Student: The target is a CBS domain-containing protein from Rhizobiaceae: MLVKDVMSAQIVTVSPNDTAQSAARLMLETEVGALPVEVPGVGAIVGIITDRDIVVSVLGRGHSTSMAIAEFMTVSPEVCNEGDDTAMVAARMRELGVRRLVVVNDDRRVVGIVSLVDIPTERPATEERQ

The starting antibody Fv is: VH: EVQLQQSGPELVKPGASVKISCKASGYTFTDYYMNWVKQSHGKNLEWIGLIDADDGDTRYNQKFKGKATLTVDKSSRTAYMELLSLTSEDSAVYYCARNLITQRKFDVWGAGTTVTVSS VL: DIQMTQTTSSLSASLGDRVTISCRASQDLLFLLHWYQQKPDGTVNLLIFYIPLLQSGVPSRFSGSGSGTDYSLTISNLEQEDIATYFCQQTLSFPYTFGGGTKLEIK

This is the structural model for those sequences.
């Protein structure tokens, strides 16, 4: 089973200088809970932001919704390829302690996000580490 | 105002140990790693290691394992580095520097603590 | 360990000049390359992180660029306060490592 078979297809990204509010609006409009963060001009994927990051790291800490994504994003240098095997990617995510990876194609362009919970496992979910 | 206040200069004899401190203020101490950096002869910077201010978990540069011990006291928001079995090679300026645990940039540094080892 | 090399150890320039300080890594750093300024009094400031991103409060005359193994810091329109030593740093993998520094003097 390949990553592209289970990933959320997504080509929309945000930049580190975008605000928490603009990211939240984009999540609403595109009906997603996570967005890849990409440095304009360089094309580097630097992280992922989630709706939970906005709730916890911005609102929960009393910061303005105009806070730049660069100030609260989780830096994630690791990506996977859409053609990678899902069992190997799941093992890699568990080793790294992450729940999501940005998915790229062979040209290193963003094509989606894969979540650990979307990869089939033979164990009950309650035995997995979060 | 975010600040890292380091303890004053230390003059110590070879074979002794020294413990230097880095007191944090103006931010949530437990959200950050505290890093320690050695600067020799006013030039070379070497990363010693880091400590998670929340649970005390550490990572060391292998070069400094057995030389440096990192600890934190959450109640006083203070990080400590103890240097053991001092030699003249340990004479340096030592910096603390923080990074948010979800990021990797060292955005705030202490002013440095000079350690001089002389007989 | 990832080796970081700044081949120019010192550099002299005039007020108003544009200077470029180079940093080379022994492997691709992805985006995990930062620049620090150490003032003569020992004060260390973050200038640039993740290659081109400017730290809050840093003047726009500082800029960073590069990819792969080759990176540079550019200072345009030099000012007296820019007298300092500049270090690059990688944080891709442990142990984190720094370049040897480039000391900038105003002549």
């Amino acid at each position: 089973m390949l990553v592209k078979d289970v990933m959320s297809a997504q080509i929309v990204t945000v930049s580190p200088n975008d605000t928490a509010q603009s990211a939240a609006r984009l999540m609403l409009e595109t009906e997603v809970g996570a967005l890849p963060v990409e440095v304009p001009g360089v094309g580097a994927i630097v992280g992922i932001i989630t709706d939970r990051d906005i709730v916890v790291s911005v609102l929960g800490r009393g910061h303005s919704t105009s806070m730049a994504i660069a100030e609260f994003m989780t830096v994630s240098p690791e990506v996977c390829n859409e053609g990678d095997d899902t069992a190997m990617v799941a093992a890699r995510m568990r080793e790294l302690g992450v729940r999501r990876l940005v998915v790229v194609n062979d040209d290193r362009r963003v094509v989606g996000i894969v979540s650990l919970v979307d990869i089939p496992t033979e164990r009950p979910a309650t035995e997995e580490r979060q | 105002e975010v600040q890292l206040q380091q303890s004053g200069p230390e003059l110590v004899k070879p074979g002794a140990s020294v413990k230097i401190s880095c007191k944090a203020s103006g931010y949530t101490f437990t959200d950050y790693y505290m890093n320690w950096v050695k600067q020799s002869h006013g030039k070379n910077l070497e990363w010693i290691g880091l400590i998670d201010a929340d649970d005390g978990d550490t990572r060391y540069n292998q070069k400094f394992k057995g030389k440096a011990t990192l600890t934190v006291d959450k109640s006083s928001r203070t990080a400590y580095m103890e240097l053991l079995s001092l030699t003249s090679e340990d004479s340096a300026v030592y910096y603390c520097a923080r990074n948010l645990i979800t990021q990797r940039k060292f955005d705030v540094w202490g002013a440095g603590t000079t350690v001089t080892v002389s007989s | 360990d990832i080796q970081m090399t700044q081949t120019t150890s010192s550099l002299s320039a005039s007020l108003g000049d544009r200077v470029t300080i180079s940093c080379r890594a022994s492997q691709d750093l992805l985006f995990l390359l930062h620049w620090y300024q150490q003032k003569p009094d020992g004060t260390v400031n973050l200038l640039i992180f993740y290659i081109p991103l400017l730290q809050s409060g840093v003047p726009s005359r500082f800029s960073g660029s590069g990819s792969g193994t080759d990176y540079s810091l550019t200072i345009s329109n030099l000012e007296q306060e820019d007298i300092a030593t500049y270090f690059c740093q990688q944080t891709l993998s442990f142990p984190y490592t720094f370049g040897g520094g480039t000391k900038l003097e105003i002549k």

Tutor: Every structure and every change in binding here is a prediction, not a measurement.

Student: Numbering sequentially along each chain, with HC for heavy and LC for light, the first edit is HC D31Y. The aspartate forms a salt bridge with target R61. How do you rate it?

Tutor: Very harmful to predicted binding, so the starting design stays as the template, our best so far. The variant has no reliable docked pose. Tyrosine cannot pair charges with arginine, which probably explains the loss.

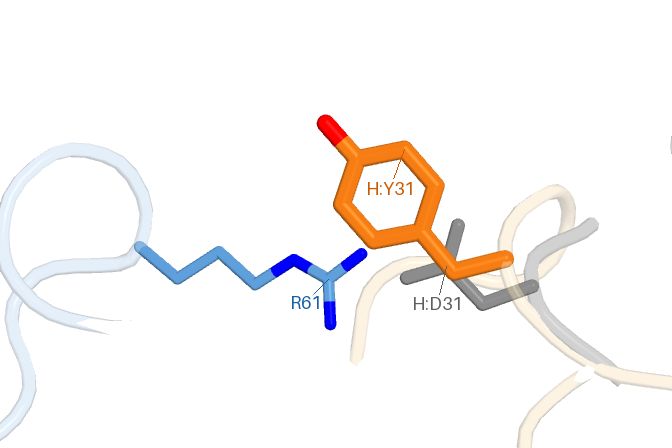
HC D31Y beside target R61, with the old side chain gray, the new one orange and target residues blue. Only one of the repeated predictions is pictured each time, with dashes for its possible hydrogen bonds; the discussion ignores those that don't recur across predictions.

Student: Next are HC L100V, HC K105T and LC F31L. Both HC residues graze target E71, while LC F31 lies against target I45, V46, V75, S76 and P77. Is this a stronger or weaker candidate?

Tutor: Much weaker, the prediction says, with no dependable pose. Losing the broad phenylalanine contact is a plausible cause, but the three edits cannot be separated.

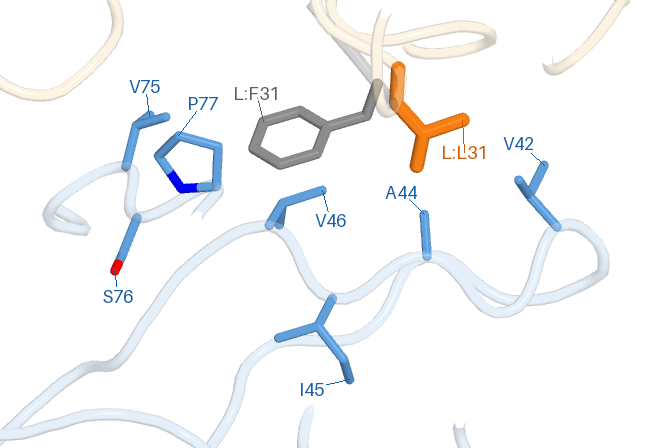
LC F31L, overlaid on the earlier pose, with target V42, A44, I45, V46 and V75 to P77.

Student: Consider HC Y33N, HC R104Y and LC P52V. HC Y33 has no lasting contact, HC R104 rests on target P77, and LC P52 meets target V39 and V42. How does this stack up against the template?

Tutor: Ahead in predicted binding, so all three edits enter the template. HC Y104 now rests on target V75, LC V52 touches target V42, and HC N33 still has no steady partner. An aromatic ring may suit this nonpolar patch better than arginine, though the gain belongs to the set.

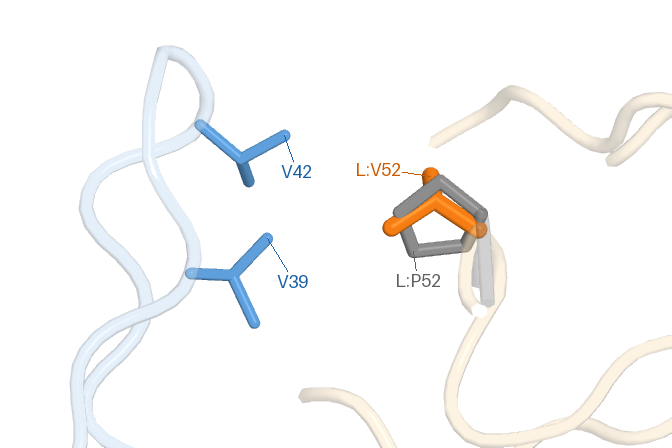
LC P52V beside target V39 and V42.

Student: HC D31 pairs with target R61, LC F31 covers target V46 and V75 to P77, and LC Y50 lies on target M73 and V75. In what direction would HC D31N, LC F31T and LC Y50R move binding?

Tutor: Sharply downward in the prediction, leaving no trustworthy pose. Removing a charge pair and replacing two rings with polar side chains on a largely nonpolar surface could all contribute.

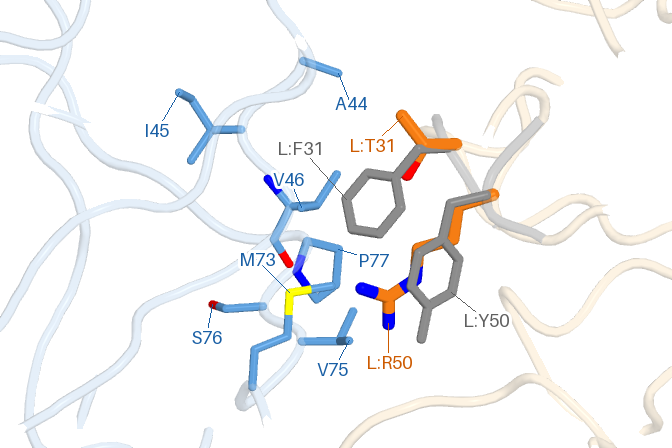
LC F31T and LC Y50R, overlaid on the earlier pose, with target A44 to V46, M73 and V75 to P77.

Student: Would HC Y104K alone, replacing the ring on target V75, tighten or loosen the grip?

Tutor: It is expected to loosen it. Lysine finds no steady contact, suggesting that the ring's packing is useful and a flexible, charged side chain is a poor substitute. The template keeps tyrosine.

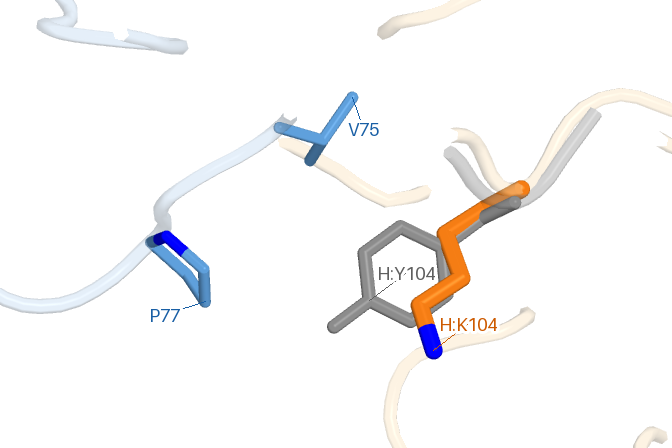
HC Y104K near target V75 and P77.

Student: Now HC M34I, HC T102K and LC L30S. HC M34 has no stable contact, and LC L30 brushes target P77. HC T102 leans on target T74 and shares a backbone hydrogen bond with target V75. Are these tolerated without loss of affinity?

Tutor: Yes, and predicted affinity even improves, making this the template. All three positions keep essentially the same contacts, so those don't explain the gain, and no single edit can take the credit here.

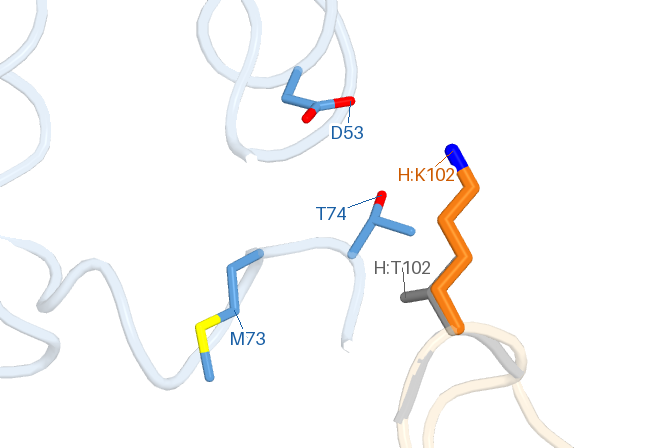
HC T102K with target D53, M73 and T74.

Student: How do you rate HC D31E, HC K105H and LC V52M? In this template, HC D31 and HC K105 form salt bridges with target R61 and E71 respectively, and LC V52 touches target V42.

Tutor: Very harmful, by the prediction, and the binder cannot be placed with confidence. Glutamate keeps the charge but reaches farther, histidine is mostly neutral, and methionine is longer than valine. Any of these might upset the fit.

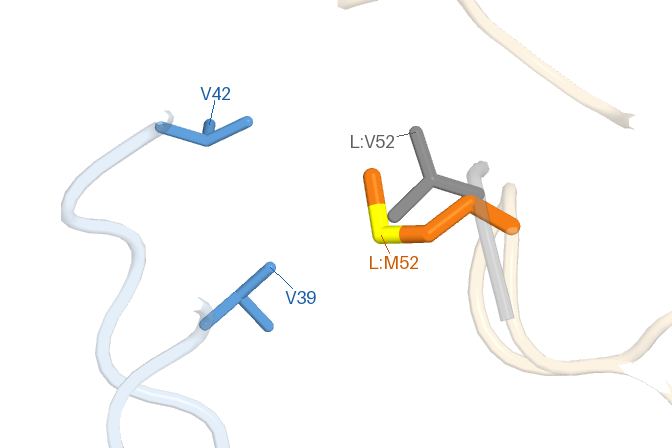
LC V52M near target V39 and V42.

Student: HC Q103 hydrogen-bonds to the backbone of target A70 and M73 and touches target V75. LC S30 skims target P77, and LC L32 sits against it. Would HC Q103D, LC S30Y and LC L32I make a stronger or weaker candidate?

Tutor: Far weaker, as modelled, with no convincing pose. Glutamine's amide can donate hydrogen bonds to backbone carbonyls, which the shorter, negative aspartate cannot. That is a likely problem, although the LC edits may also matter.

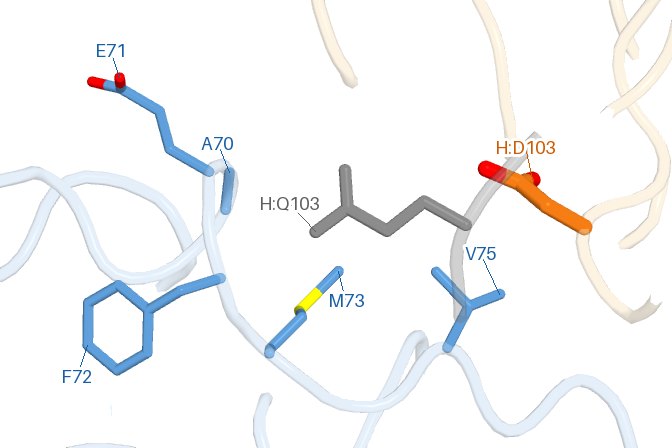
HC Q103D with target A70 to M73 and V75.

Student: LC V52K replaces the valine against target V42. How does it compare with the template?

Tutor: Behind it on predicted binding. Lysine reaches both target V39 and V42, but placing a charge beside two nonpolar side chains probably costs more than the added contact returns.

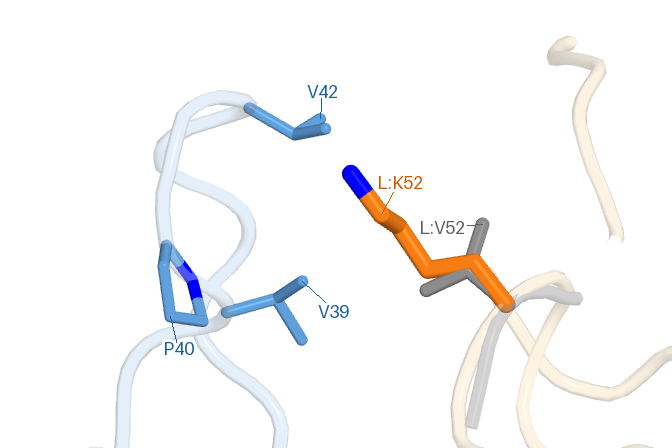
LC V52K with target V39, P40 and V42.

Student: HC K102 contacts target T74 and the V75 backbone, HC Y104 lies on target V75, and HC K105 pairs with target E71. Which way would HC K102T, HC Y104R and HC K105R move binding?

Tutor: Downward, the prediction says. HC T102 keeps those contacts, but HC R104 only grazes target V75 and P77. HC R105 retains the salt bridge and adds a hydrogen bond to the target A70 backbone, while HC D107 no longer sits near the like-charged target E71. Undoing two earlier edits may outweigh those apparent benefits.

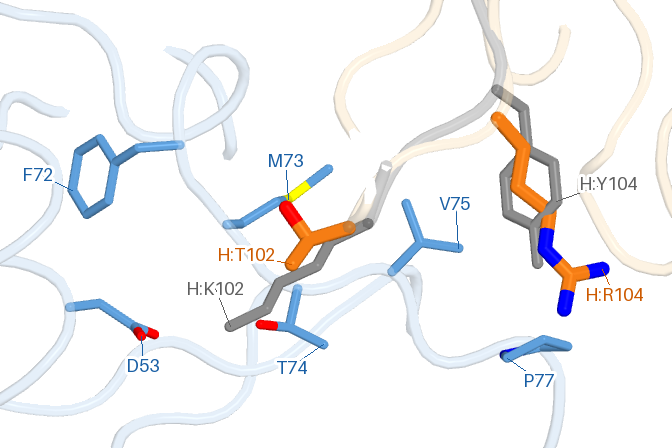
HC K102T and HC Y104R with target D53, F72 to V75 and P77.

Student: Would HC K102S alone, at that contact with target T74 and V75, tighten or loosen the grip?

Tutor: Loosen it, as computed. The backbone hydrogen bond survives, but packing against target T74 disappears, as does the contact between LC L32 and target P77. Serine seems too small to do the side chain's share of the work.

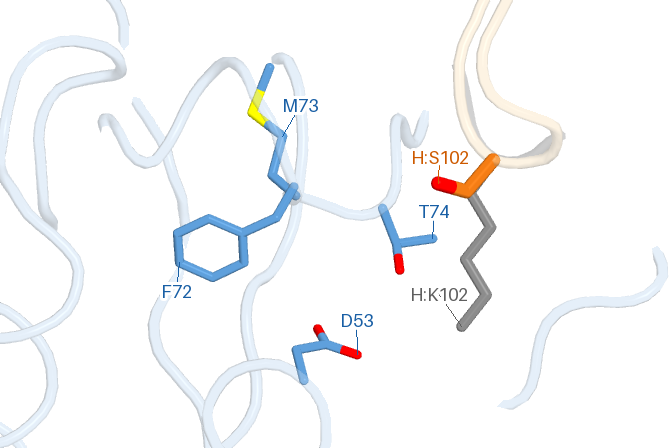
HC K102S with target D53 and F72 to T74.

Student: LC F31I swaps out the ring spanning target V46, V75, S76 and P77. Is it tolerated?

Tutor: No, much of the predicted affinity is lost, and no reliable pose emerges. Isoleucine is also hydrophobic, so the site apparently depends on phenylalanine's flat shape or reach.

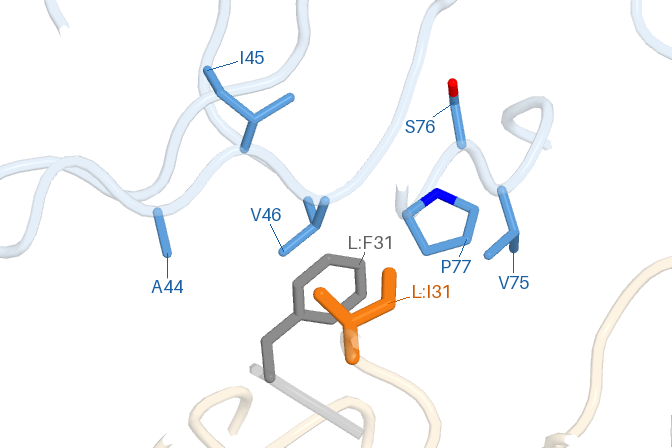
LC F31I with target A44 to V46 and V75 to P77.

Student: Rate LC V52A, which trims the side chain touching target V42.

Tutor: Harmful to predicted binding. Alanine hardly reaches target V42, and LC L32 loses its contact with target P77. Taken with the lysine variant, this suggests a preference for a nonpolar side chain of moderate size.

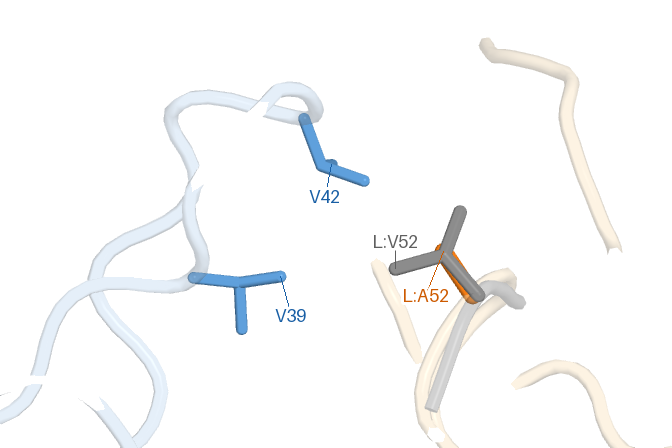
LC V52A beside target V39 and V42.

Student: LC F31W enlarges the ring over target V46 and V75 to P77. Is that a stronger or weaker candidate?

Tutor: Much weaker, according to the prediction. Tryptophan retains only the contact with target V46. Being aromatic appears insufficient, perhaps because the larger ring cannot settle into the same space.

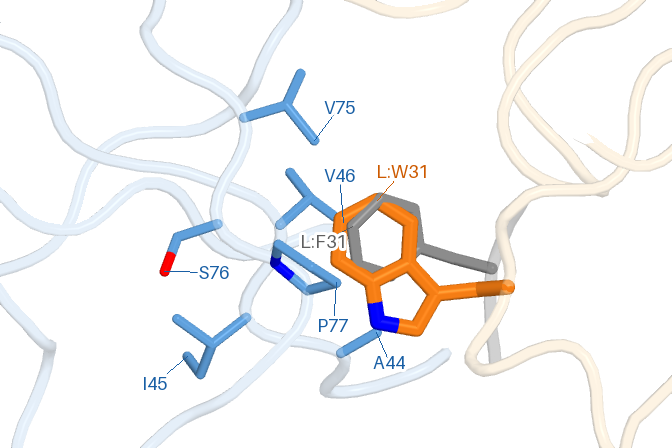
LC F31W with target A44 to V46 and V75 to P77.

Student: HC T28 rests against target R61, HC D31 forms a salt bridge with it, and LC L32 touches target P77. How does a variant with HC T28S, HC D31N and LC L32M stack up?

Tutor: Far behind the template in modelled binding. HC S28 only brushes target R61, and HC N31 offers it a hydrogen bond in place of the salt bridge. LC M32 still meets target P77, but LC F31 loses target S76. A poorer hold on the arginine would fit the other variants that replace HC D31, though this one doesn't isolate it.

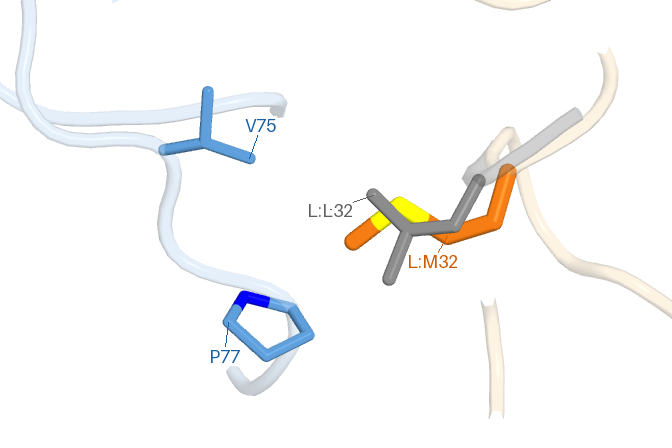
LC L32M near target V75 and P77.

Student: In what direction, if any, would HC T28Y move binding? It replaces that same threonine against target R61.

Tutor: Upward in the prediction, and it joins the template. Tyrosine also lies against target R61. Its ring offers a broader surface and possibly a cation-pi interaction, in which the arginine's positive charge is drawn to the aromatic face.

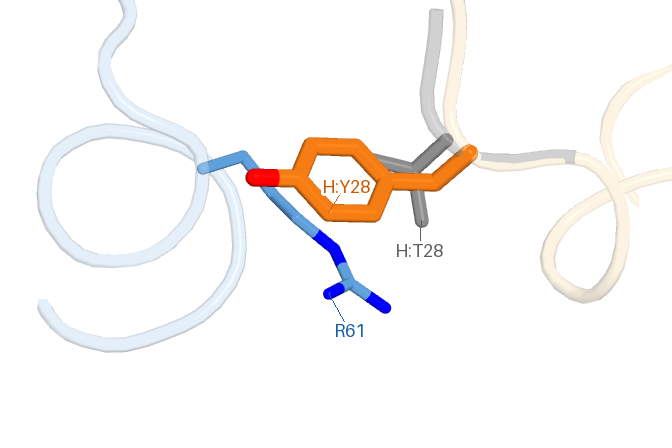
HC T28Y beside target R61.

Student: LC F31V puts a small branched side chain where the ring covers target V46 and V75 to P77. Would it tighten or loosen the grip?

Tutor: It is predicted to loosen it, so phenylalanine stays. Valine keeps target V46 and P77 but loses V75 and S76, while LC Y50 gains a contact with target V46. Reduced coverage probably explains the drop, though the contacts don't establish why it is milder than with isoleucine, and the templates differ.

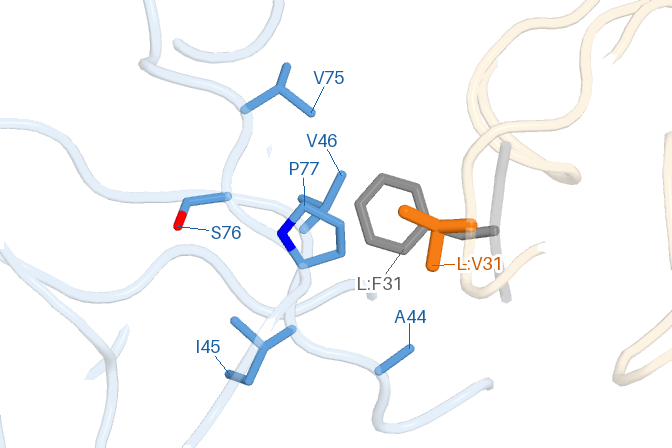
LC F31V with target A44 to V46 and V75 to P77.

Student: Which design is best overall?

Tutor: The one carrying HC T28Y, Y33N, M34I, T102K and R104Y, with LC L30S and P52V. It is predicted to bind far better than the start, and its interface is modelled with confidence. Its sequence is: VH: EVQLQQSGPELVKPGASVKISCKASGYYFTDYNINWVKQSHGKNLEWIGLIDADDGDTRYNQKFKGKATLTVDKSSRTAYMELLSLTSEDSAVYYCARNLIKQYKFDVWGAGTTVTVSS VL: DIQMTQTTSSLSASLGDRVTISCRASQDLSFLLHWYQQKPDGTVNLLIFYIVLLQSGVPSRFSGSGSGTDYSLTISNLEQEDIATYFCQQTLSFPYTFGGGTKLEIK

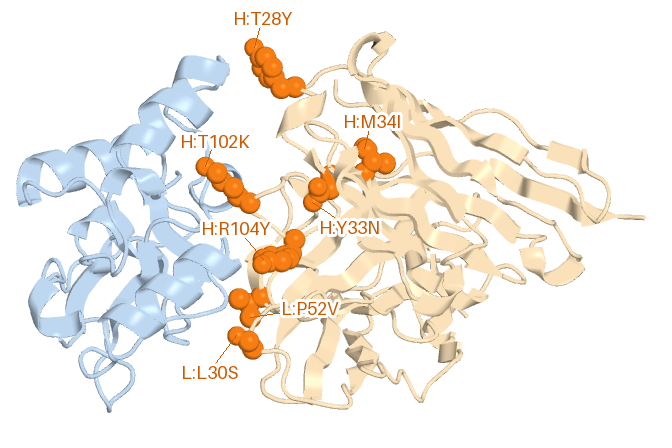
The whole final complex, with the target pale blue, the binder pale orange and side chains that differ from the start as orange spheres.

Student: What does this target want from a binder?

Tutor: The predictions favor well-fitted nonpolar packing around target V46 and V75 to P77. Phenylalanine at LC 31 beats every replacement tried, and tyrosine at HC 104 beats lysine, with LC L32 and LC Y50 completing the patch. Beside target V42, valine at LC 52 does better than alanine or lysine.

They also favor aspartate at HC 31 and tyrosine at HC 28 around target R61. Lysine at HC 102 lies on target T74, keeps the backbone bond to target V75 and, in the final model, forms a salt bridge with target D53. HC Q103 bonds to the target backbone and HC K105 pairs with target E71, although neither is edited alone.

The predictions argue against removing the negative charge at HC 31, reshaping LC F31, shrinking HC 102 or LC 52, and putting charged side chains against the target's valines.